The target is a phosphopantetheine-binding protein from Streptomyces: MTDDRFENLLRARLPHLPADEPLRDDADLTQLGLDSMQAMELLFDLEEEAGITVPDSAMNAETFATPASLRAVVDQQAEEAA

The starting antibody Fv, numbered sequentially along each chain: VH: QVQLQESGPGLVKPSETLSLTCTVSGGSVSEGRYFWGWIRQPPGKGLEWIGSIYSTGRTFYNPSLKSRVTISVDTSKNQFSLKMNSMTAADTAVYYCARGEFLEVGPDHPSSTIVGAYWGQGTLVTVSS VL: QSALTQPPSVSGAPGQRVAISCTGSSAEIENPENLHWYQQLPRTAPKLLIYGSNERPSGVPDRFSGSQSGTSASLVITGLQPEDEADYFCQSFDFFIQNFVFGTGTKVTVL

Folding the sequences together gives this model.
Amino acid sequence: MTDDRFENLLRARLPHLPADEPLRDDADLTQLGLDSMQAMELLFDLEEEAGITVPDSAMNAETFATPASLRAVVDQQAEEAA
Amino acid sequence: QVQLQESGPGLVKPSETLSLTCTVSGGSVSEGRYFWGWIRQPPGKGLEWIGSIYSTGRTFYNPSLKSRVTISVDTSKNQFSLKMNSMTAADTAVYYCARGEFLEVGPDHPSSTIVGAYWGQGTLVTVSS
Amino acid sequence: QSALTQPPSVSGAPGQRVAISCTGSSAEIENPENLHWYQQLPRTAPKLLIYGSNERPSGVPDRFSGSQSGTSASLVITGLQPEDEADYFCQSFDFFIQNFVFGTGTKVTVL
């Protein structure tokens, strides 16, 4: 999954992030509006786009805390799905 | 319109495995963004969510039941099923199958997840020797 | 881990207003998209009554409404009718614990 695709999926679930503001890798996604519902839809969007399955152990607040932590899980699963 | 119907035994012996099937008509278990779930209600008591399977095959289970529950889909029969191991008298309940879904709420398309937009009529399962 | 608490029962005469509270953790109720209400008539399956705190599905009378404030939500029935005698359950979902949680249930009695 490209960095642009990943960022676009993530921005769609961040109602408090202004459209002209860059999304930092360490941004607090919960503060940007990623709640339980948005996190679940984001998970399904990422799994469909990347062709991956995120394990139950990674479906937690720590994984969804920042773009960096979420990207790391997505990339690891994409390598393992090969 | 989608319809759901539970089927399976009404009586299960203690320590045995419950096996229930929900037959779906008027819709597909494999299409759309839906949750196919099982909920139970002990006689005279409240509702307890058991688990759900999402259209992609991803499962979600009530943490208190997770160790003994398996939910699966048979797309060829348009059905989904519940297996619950190690049944006890405390598991005596009406068991419902239901279709859950995402519903949009409010102006910026916030989503909300409901466990049961459509429900079966329920089936009583008694655990007794 | 069921954390949504409702009163066991409320009652009212026909035409009166009744309210049913649902109290839970701040994460489960402060987000209006996460709370729903079900009506269960005697000997029937539950039926979705209110979703997203205050949205009514087609066919639900406008005498049913919902609200949310802090860690508390309410289902309000105005103009109470005899057919409203039922059990009512709130329901939330928390993705990070992967659990659909029902409230403890409230029986509404019409006097």

All structures and effects on binding described here are computed, not measured.

## Round 1

Heavy-chain Phe60Leu is paired with light-chain Phe95Tyr. In CDR-H2, Phe60 rests on target Phe44 and Met59, while Phe95 in CDR-L3 sits among target Ser36, Ala39, Met40, Leu43, Met59 and Phe64. The pair is predicted to be strongly deleterious, and no reliable complex emerges. The added hydroxyl may suit that largely nonpolar pocket poorly.

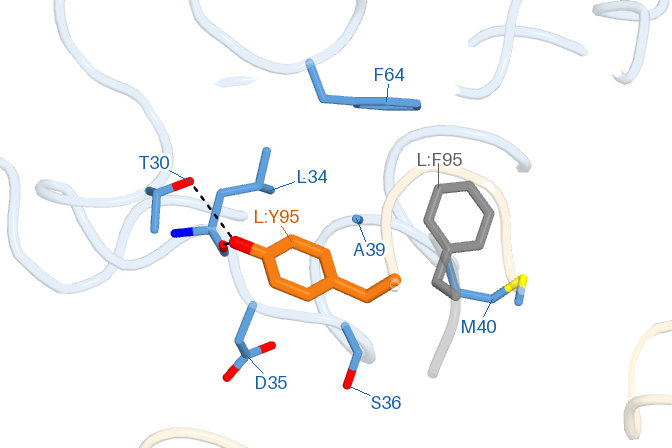
Light-chain Phe95Tyr near target Ser36, Met40 and Phe64, with the old side chain gray, the new one orange and target residues blue. Each close-up shows one of several predicted models, with close polar atoms joined by dashes; the text follows the consensus of the predictions, so the two can differ.

## Round 2

Heavy-chain Thr56Ser alters a CDR-H2 residue with no lasting contact, and light-chain Phe96Trp enlarges a CDR-L3 ring lying on target Ala39, Asn60, Ala61 and Phe64. The variant is more likely to bind, by the model, and becomes the parent. Trp96 keeps those contacts and adds target Ser36, while Ser56 stays uninvolved. The broader ring plausibly helps, though neither mutation is tested alone.

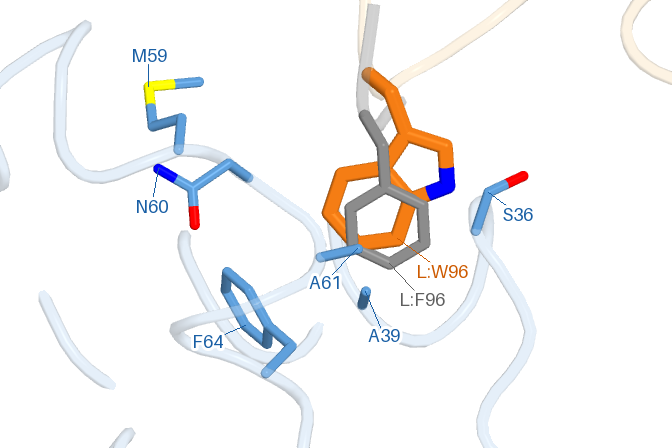
Light-chain Phe96Trp with target Ser36, Ala39, Asn60, Ala61 and Phe64.

## Round 3

Heavy-chain Phe102Lys replaces a CDR-H3 ring touching target Met40, Glu41 and Phe44, and light-chain Phe95Asp replaces the ring in the pocket. By the model, the result is far less likely to bind, with no dependable placement. Both mutations probably put charge where the target offers mostly nonpolar surface.

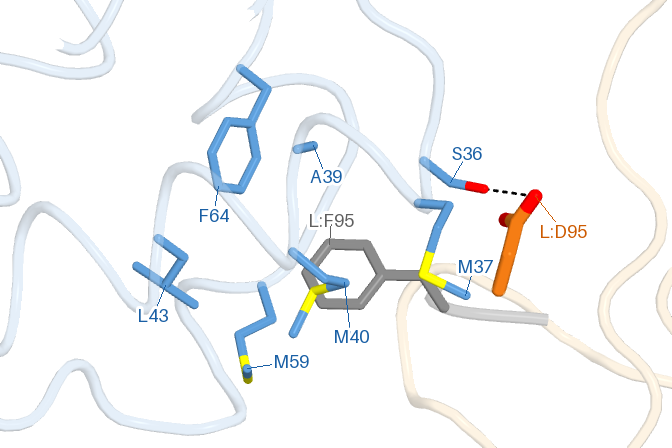
Light-chain Phe95Asp with target Met40, Leu43, Met59 and Phe64.

## Round 4

The heavy chain takes Arg58Phe and Phe102Arg. Arg58, in CDR-H2, forms salt bridges with target Glu47 and Asp56, hydrogen-bonds to the Val54 backbone and touches Met59; Phe102 covers target Met40 and Phe44. The combination is predicted to be highly deleterious and leaves the binding mode unresolved. Phenylalanine cannot replace those polar bonds, and arginine likely fits the hydrophobic patch badly.

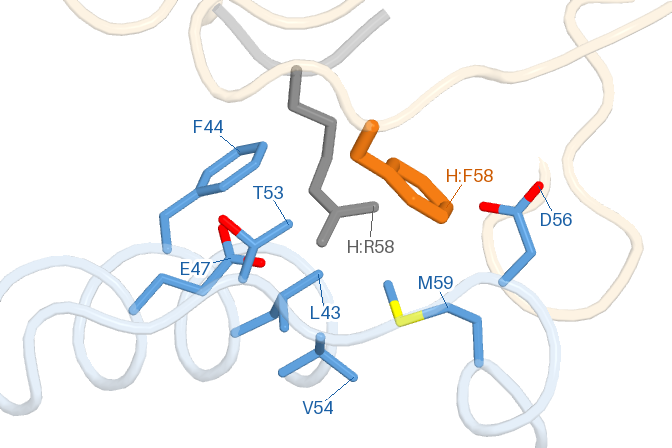
Heavy-chain Arg58Phe with target Glu47, Val54, Asp56 and Met59.

## Round 5

Heavy-chain Ser111Glu changes a CDR-H3 residue hydrogen-bonded to target Glu41, and light-chain Phe93Tyr changes a CDR-L3 ring on target Met37 and Met40. This variant is much less likely to bind, by the model, which cannot place it with confidence. Repulsion from Glu41 or a hydroxyl buried against the methionines could be responsible.

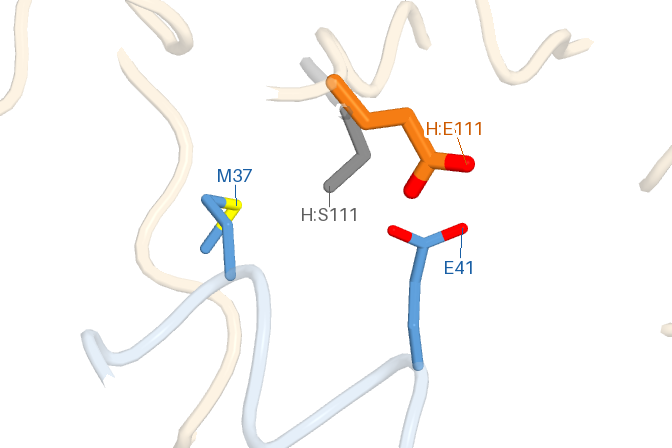
Heavy-chain Ser111Glu, laid onto the parent's pose, with target Met37 and Glu41.

## Round 6

Heavy-chain Tyr54Pro and Arg58Gln both lie in CDR-H2, where Tyr54 touches target Phe44 and Arg58 pairs with target Glu47 and Asp56. Together they are predicted to be beneficial, and both carry forward. Pro54 still meets Phe44, while Gln58 gives up the salt bridges and leans on target Pro55.

Heavy-chain Arg33 and Phe60 gain target Phe44 and Met40, respectively, and light-chain Glu33 gains target Met37. Heavy-chain Phe35 leaves Phe44, and light-chain Trp96 leaves target Ser36. This repacking may outweigh the lost charge pairs.

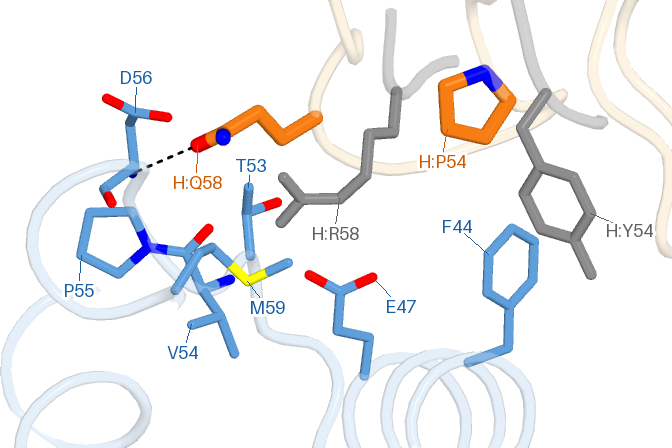
Heavy-chain Arg58Gln and Tyr54Pro with target Phe44, Glu47, Pro55 and Asp56.

## Round 7

Heavy-chain Tyr34Phe, in CDR-H1, and Thr113Ser, in CDR-H3, trim two side chains. Tyr34 only grazes target Phe44, as Thr113 does target Met37 and Met40. The pair is predicted to be strongly deleterious, with no trustworthy complex. Such faint contacts do not explain so large an effect.

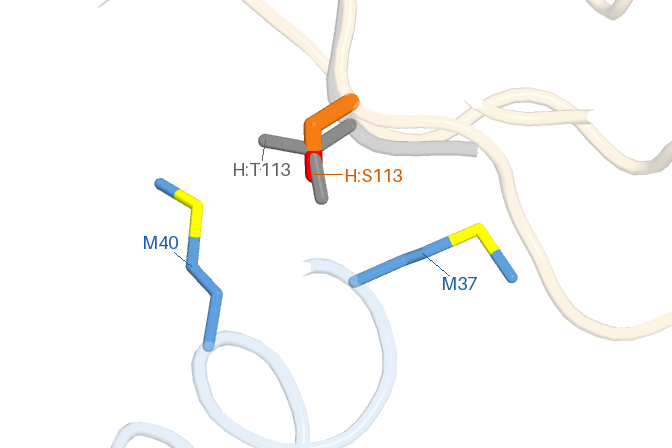
Heavy-chain Thr113Ser with target Met37 and Met40.

## Round 8

Heavy-chain Pro54Val changes a contact with target Phe44, and light-chain Phe95Glu changes the ring between target Met40, Leu43 and Phe64. The design is far less likely to bind, by the model, and has no settled pose. As with aspartate, burying a carboxylate in this pocket is a likely cost.

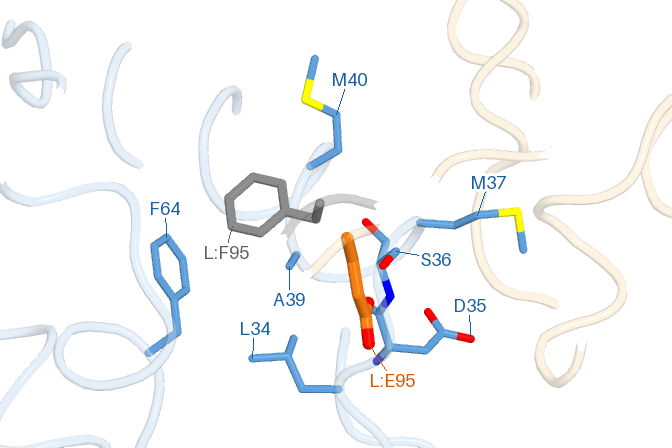
Light-chain Phe95Glu, laid onto the parent's pose, with target Ala39, Met40 and Phe64.

## Round 9

Heavy-chain His109Lys affects a CDR-H3 residue without a stable contact. Light-chain Trp96Phe restores the original ring against target Ala39, Asn60, Ala61 and Phe64. The change is predicted to be deleterious. Lys109 stays clear of the target and Phe96 misses Asn60, although light-chain Gln98 gains a hydrogen bond to the target Met59 backbone. Taken with round 2, this suggests a preference for the larger ring.

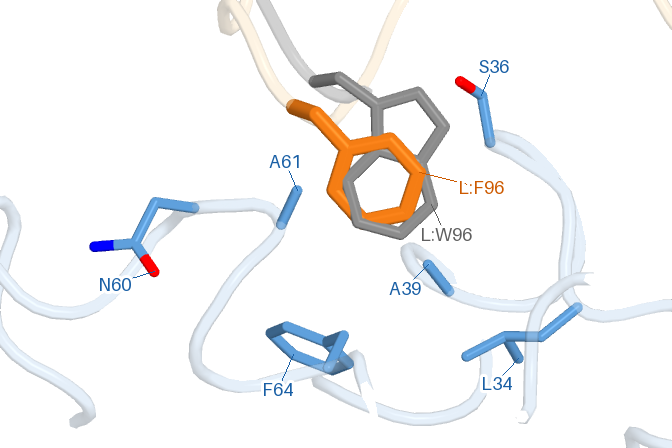
Light-chain Trp96Phe with target Ala39, Asn60, Ala61 and Phe64.

## Round 10

Heavy-chain Gln58Arg comes with light-chain Asn34Gln in CDR-L1. The old residues touch target Pro55 and Met37, respectively. By the model, the variant is much less likely to bind. Arg58 regains target Val54, Asp56 and Met59 but not Glu47, Gln34 still touches Met37, and heavy-chain Phe60 loses Met59. These shifts do not clearly account for the drop.

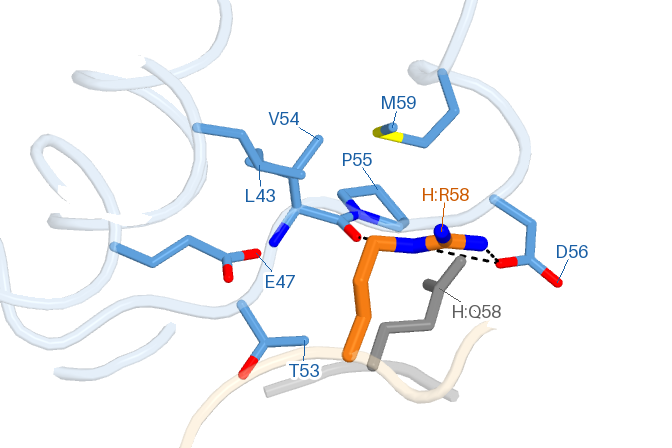
Heavy-chain Gln58Arg with target Val54, Pro55, Asp56 and Met59.

## Round 11

Heavy-chain Phe102His changes the ring on target Met40, Glu41 and Phe44, while heavy-chain Thr113Leu enlarges a residue brushing target Met37 and Met40. The pair is predicted to be highly deleterious. His102 hydrogen-bonds to Glu41 but loses Met40, Leu113 meets both methionines, and light-chain Phe95 loses target Met59. The polar ring may cover the patch less well, or leucine may crowd it.

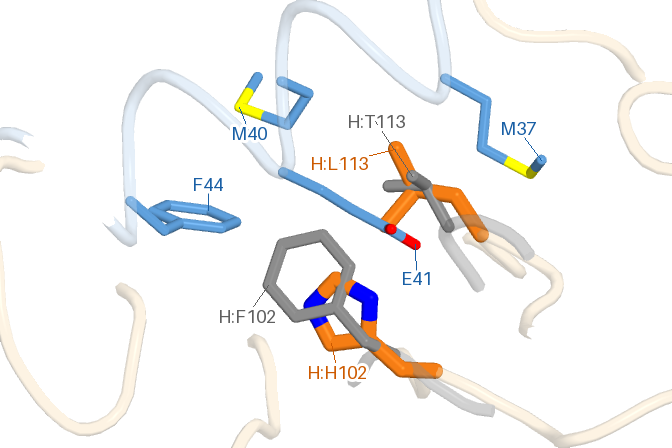
Heavy-chain Phe102His and Thr113Leu with target Met37, Met40, Glu41 and Phe44.

## Round 12

Heavy-chain Gln58Arg now accompanies heavy-chain Thr113Val. Gln58 rests on target Pro55, and Thr113 skims target Met37 and Met40. The design is more likely to bind, by the model, and becomes the parent. Arg58 bridges to both target Glu47 and Asp56, bonds to the Val54 backbone and touches Met59, which heavy-chain Phe60 releases. Val113 settles against Met37 and Met40, and light-chain Asn31 also reaches Met37.

Valine swaps threonine's hydroxyl for a methyl at similar size, which probably suits the methionines. The contrast with round 10 suggests that the accompanying mutation matters greatly.

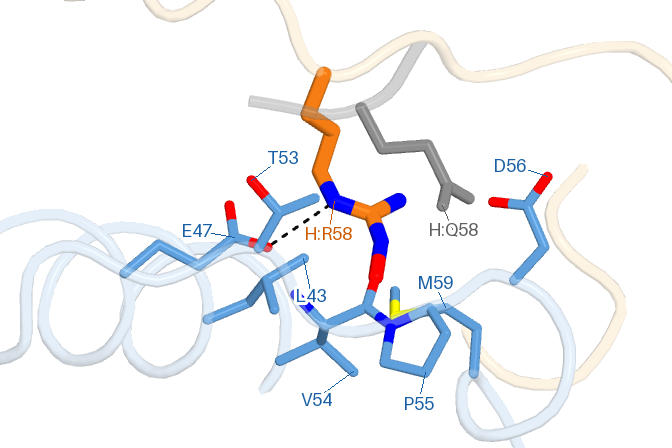
Heavy-chain Gln58Arg with target Glu47, Val54, Asp56 and Met59.

## Round 13

Heavy-chain Pro110Tyr alters a CDR-H3 contact with target Gln38. Light-chain Glu28Asn shortens a CDR-L1 residue hydrogen-bonded to the side chain and backbone of target Ser36. These mutations are predicted to be strongly deleterious. Tyr110 touches target Pro15 instead, Asn28 disengages, and light-chain Asn31 loses target Met37. Asparagine may be too short for Ser36, and removing proline may loosen the loop.

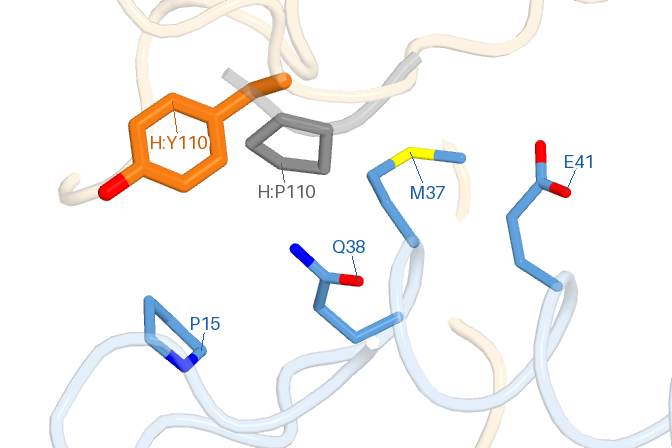
Heavy-chain Pro110Tyr with target Pro15 and Gln38.

## Round 14

The heavy chain takes Arg33Tyr and Ser111Val. Arg33, in CDR-H1, lies near target Arg13, touches Phe44 and forms salt bridges with Asp45 and Glu48; Ser111 grazes target Met37 and Glu41. The variant is less likely to bind, by the model. Tyr33 makes no lasting contact, Val111 rests on Glu41, and heavy-chain Pro110 loses target Gln38. The missing salt bridges are a likely cause.

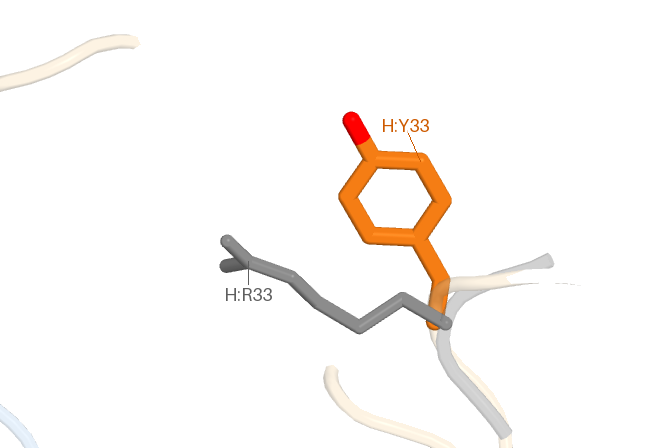
Heavy-chain Arg33Tyr, with the parent laid onto the new pose and no target residue close enough to draw.

## Round 15

Light-chain Glu28Met replaces the hydrogen-bond partner of target Ser36, and light-chain Trp96Tyr replaces the ring on target Ala39, Ala61 and Phe64. The pair is predicted to be deleterious. Met28 loses touch with the target, and Tyr96 trades Ala39 for Asn60. Those losses apparently outweigh new contacts from heavy-chain Phe35 to target Phe44 and from heavy-chain Arg58 to target Leu43 and Glu47.

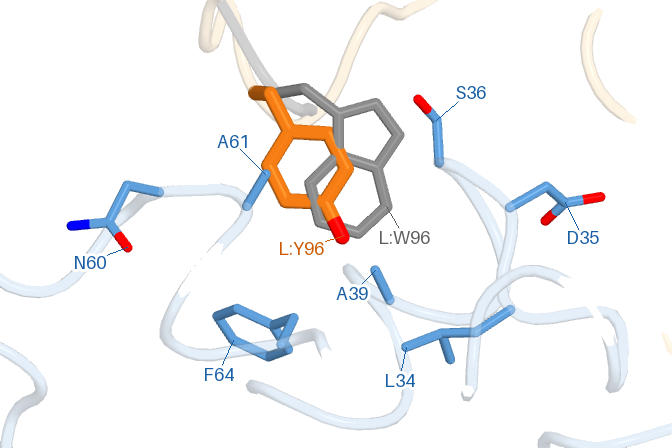
Light-chain Trp96Tyr with target Ala39, Asn60, Ala61 and Phe64.

## Round 16

Heavy-chain Phe60Tyr modifies a ring on target Met40, Leu43 and Phe44, and heavy-chain Val113Lys replaces a contact with target Met37 and Met40. By the model, the design is far less likely to bind, and its placement is uncertain. A hydroxyl and a charge are probably costly to bury here.

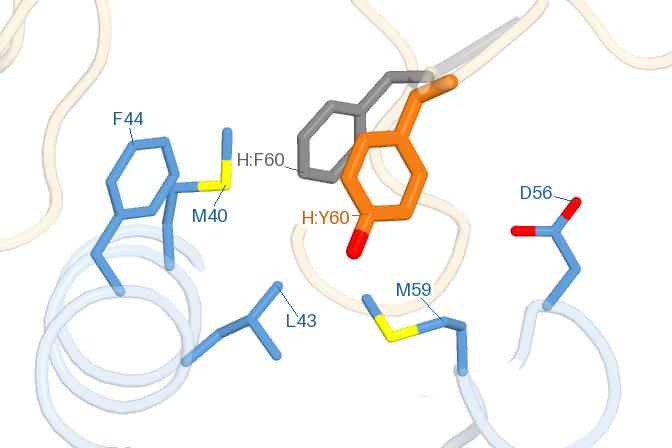
Heavy-chain Phe60Tyr, laid onto the parent's pose, with target Met40, Leu43 and Phe44.

## Round 17

Heavy-chain Arg33His changes the partner of target Asp45 and Glu48, and heavy-chain Phe102Pro changes the ring over target Met40, Glu41 and Phe44. The combination is predicted to be strongly deleterious. His33 disengages and Pro102 only brushes target Met37. Heavy-chain Phe60, Pro110 and Val113 also lose contacts, though heavy-chain Phe35 gains Met40. Removing both salt bridges and ring likely unsettles the neighbouring packing.

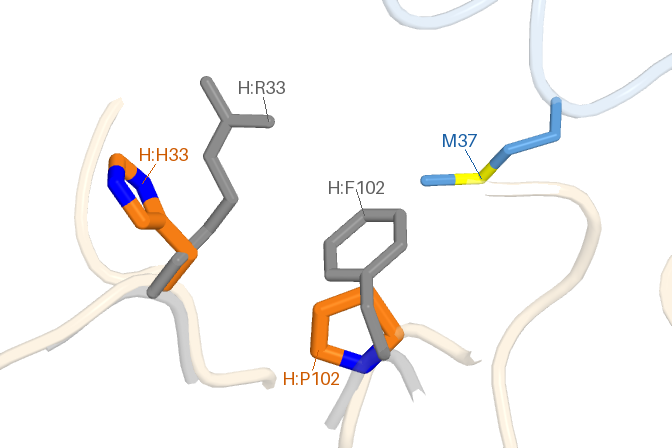
Heavy-chain Arg33His and Phe102Pro near target Met37, with the parent laid onto the new pose.

## Round 18

Heavy-chain Ser111Thr alters a faint contact with target Met37 and Glu41, and light-chain Trp96Val replaces the ring on target Ala39, Ala61 and Phe64. The variant is much less likely to bind, by the model, and the pose shifts. Thr111 touches Met37 and makes a backbone hydrogen bond to target Asp35, but Val96 loses Ala61 and heavy-chain Arg33 loses target Phe44, Asp45 and Glu48. Valine may be too small to hold the original orientation.

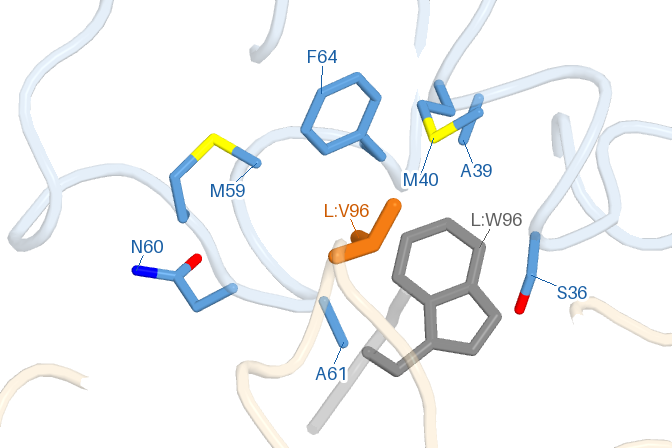
Light-chain Trp96Val with target Ala39, Ala61 and Phe64.

## What the predictions favor

The best design is the parent from round 12: VH: QVQLQESGPGLVKPSETLSLTCTVSGGSVSEGRYFWGWIRQPPGKGLEWIGSIPSSGRTFYNPSLKSRVTISVDTSKNQFSLKMNSMTAADTAVYYCARGEFLEVGPDHPSSVIVGAYWGQGTLVTVSS VL: QSALTQPPSVSGAPGQRVAISCTGSSAEIENPENLHWYQQLPRTAPKLLIYGSNERPSGVPDRFSGSQSGTSASLVITGLQPEDEADYFCQSFDFWIQNFVFGTGTKVTVL

It carries heavy-chain Tyr54Pro, Thr56Ser and Thr113Val and light-chain Phe96Trp, with heavy-chain Arg58 restored. By the model, it is far more likely to bind than the start, and its interface is confidently predicted.

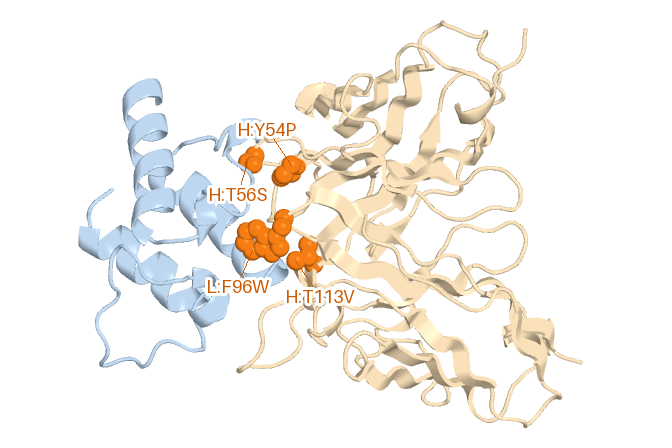
The whole final complex, target pale blue and binder pale orange, with side chains that differ from the start as orange spheres.

Because the mutations come in pairs, preferences at single positions are inferences. The predictions favor a nonpolar core over target Met37, Met40, Leu43, Phe44, Met59 and Phe64. It uses phenylalanine at heavy-chain 60 and 102 and light-chain 93 and 95, tryptophan at light-chain 96, and compact proline and valine at heavy-chain 54 and 113.

Around that core they favor matched polar partners: heavy-chain Arg33 for target Asp45 and Glu48, light-chain Glu28 for target Ser36, and heavy-chain Arg58 for target Glu47 and Asp56, although glutamine also serves at 58. They disfavor charges or added hydroxyls in the core, smaller replacements for its aromatic rings, and an acidic side chain beside target Glu41.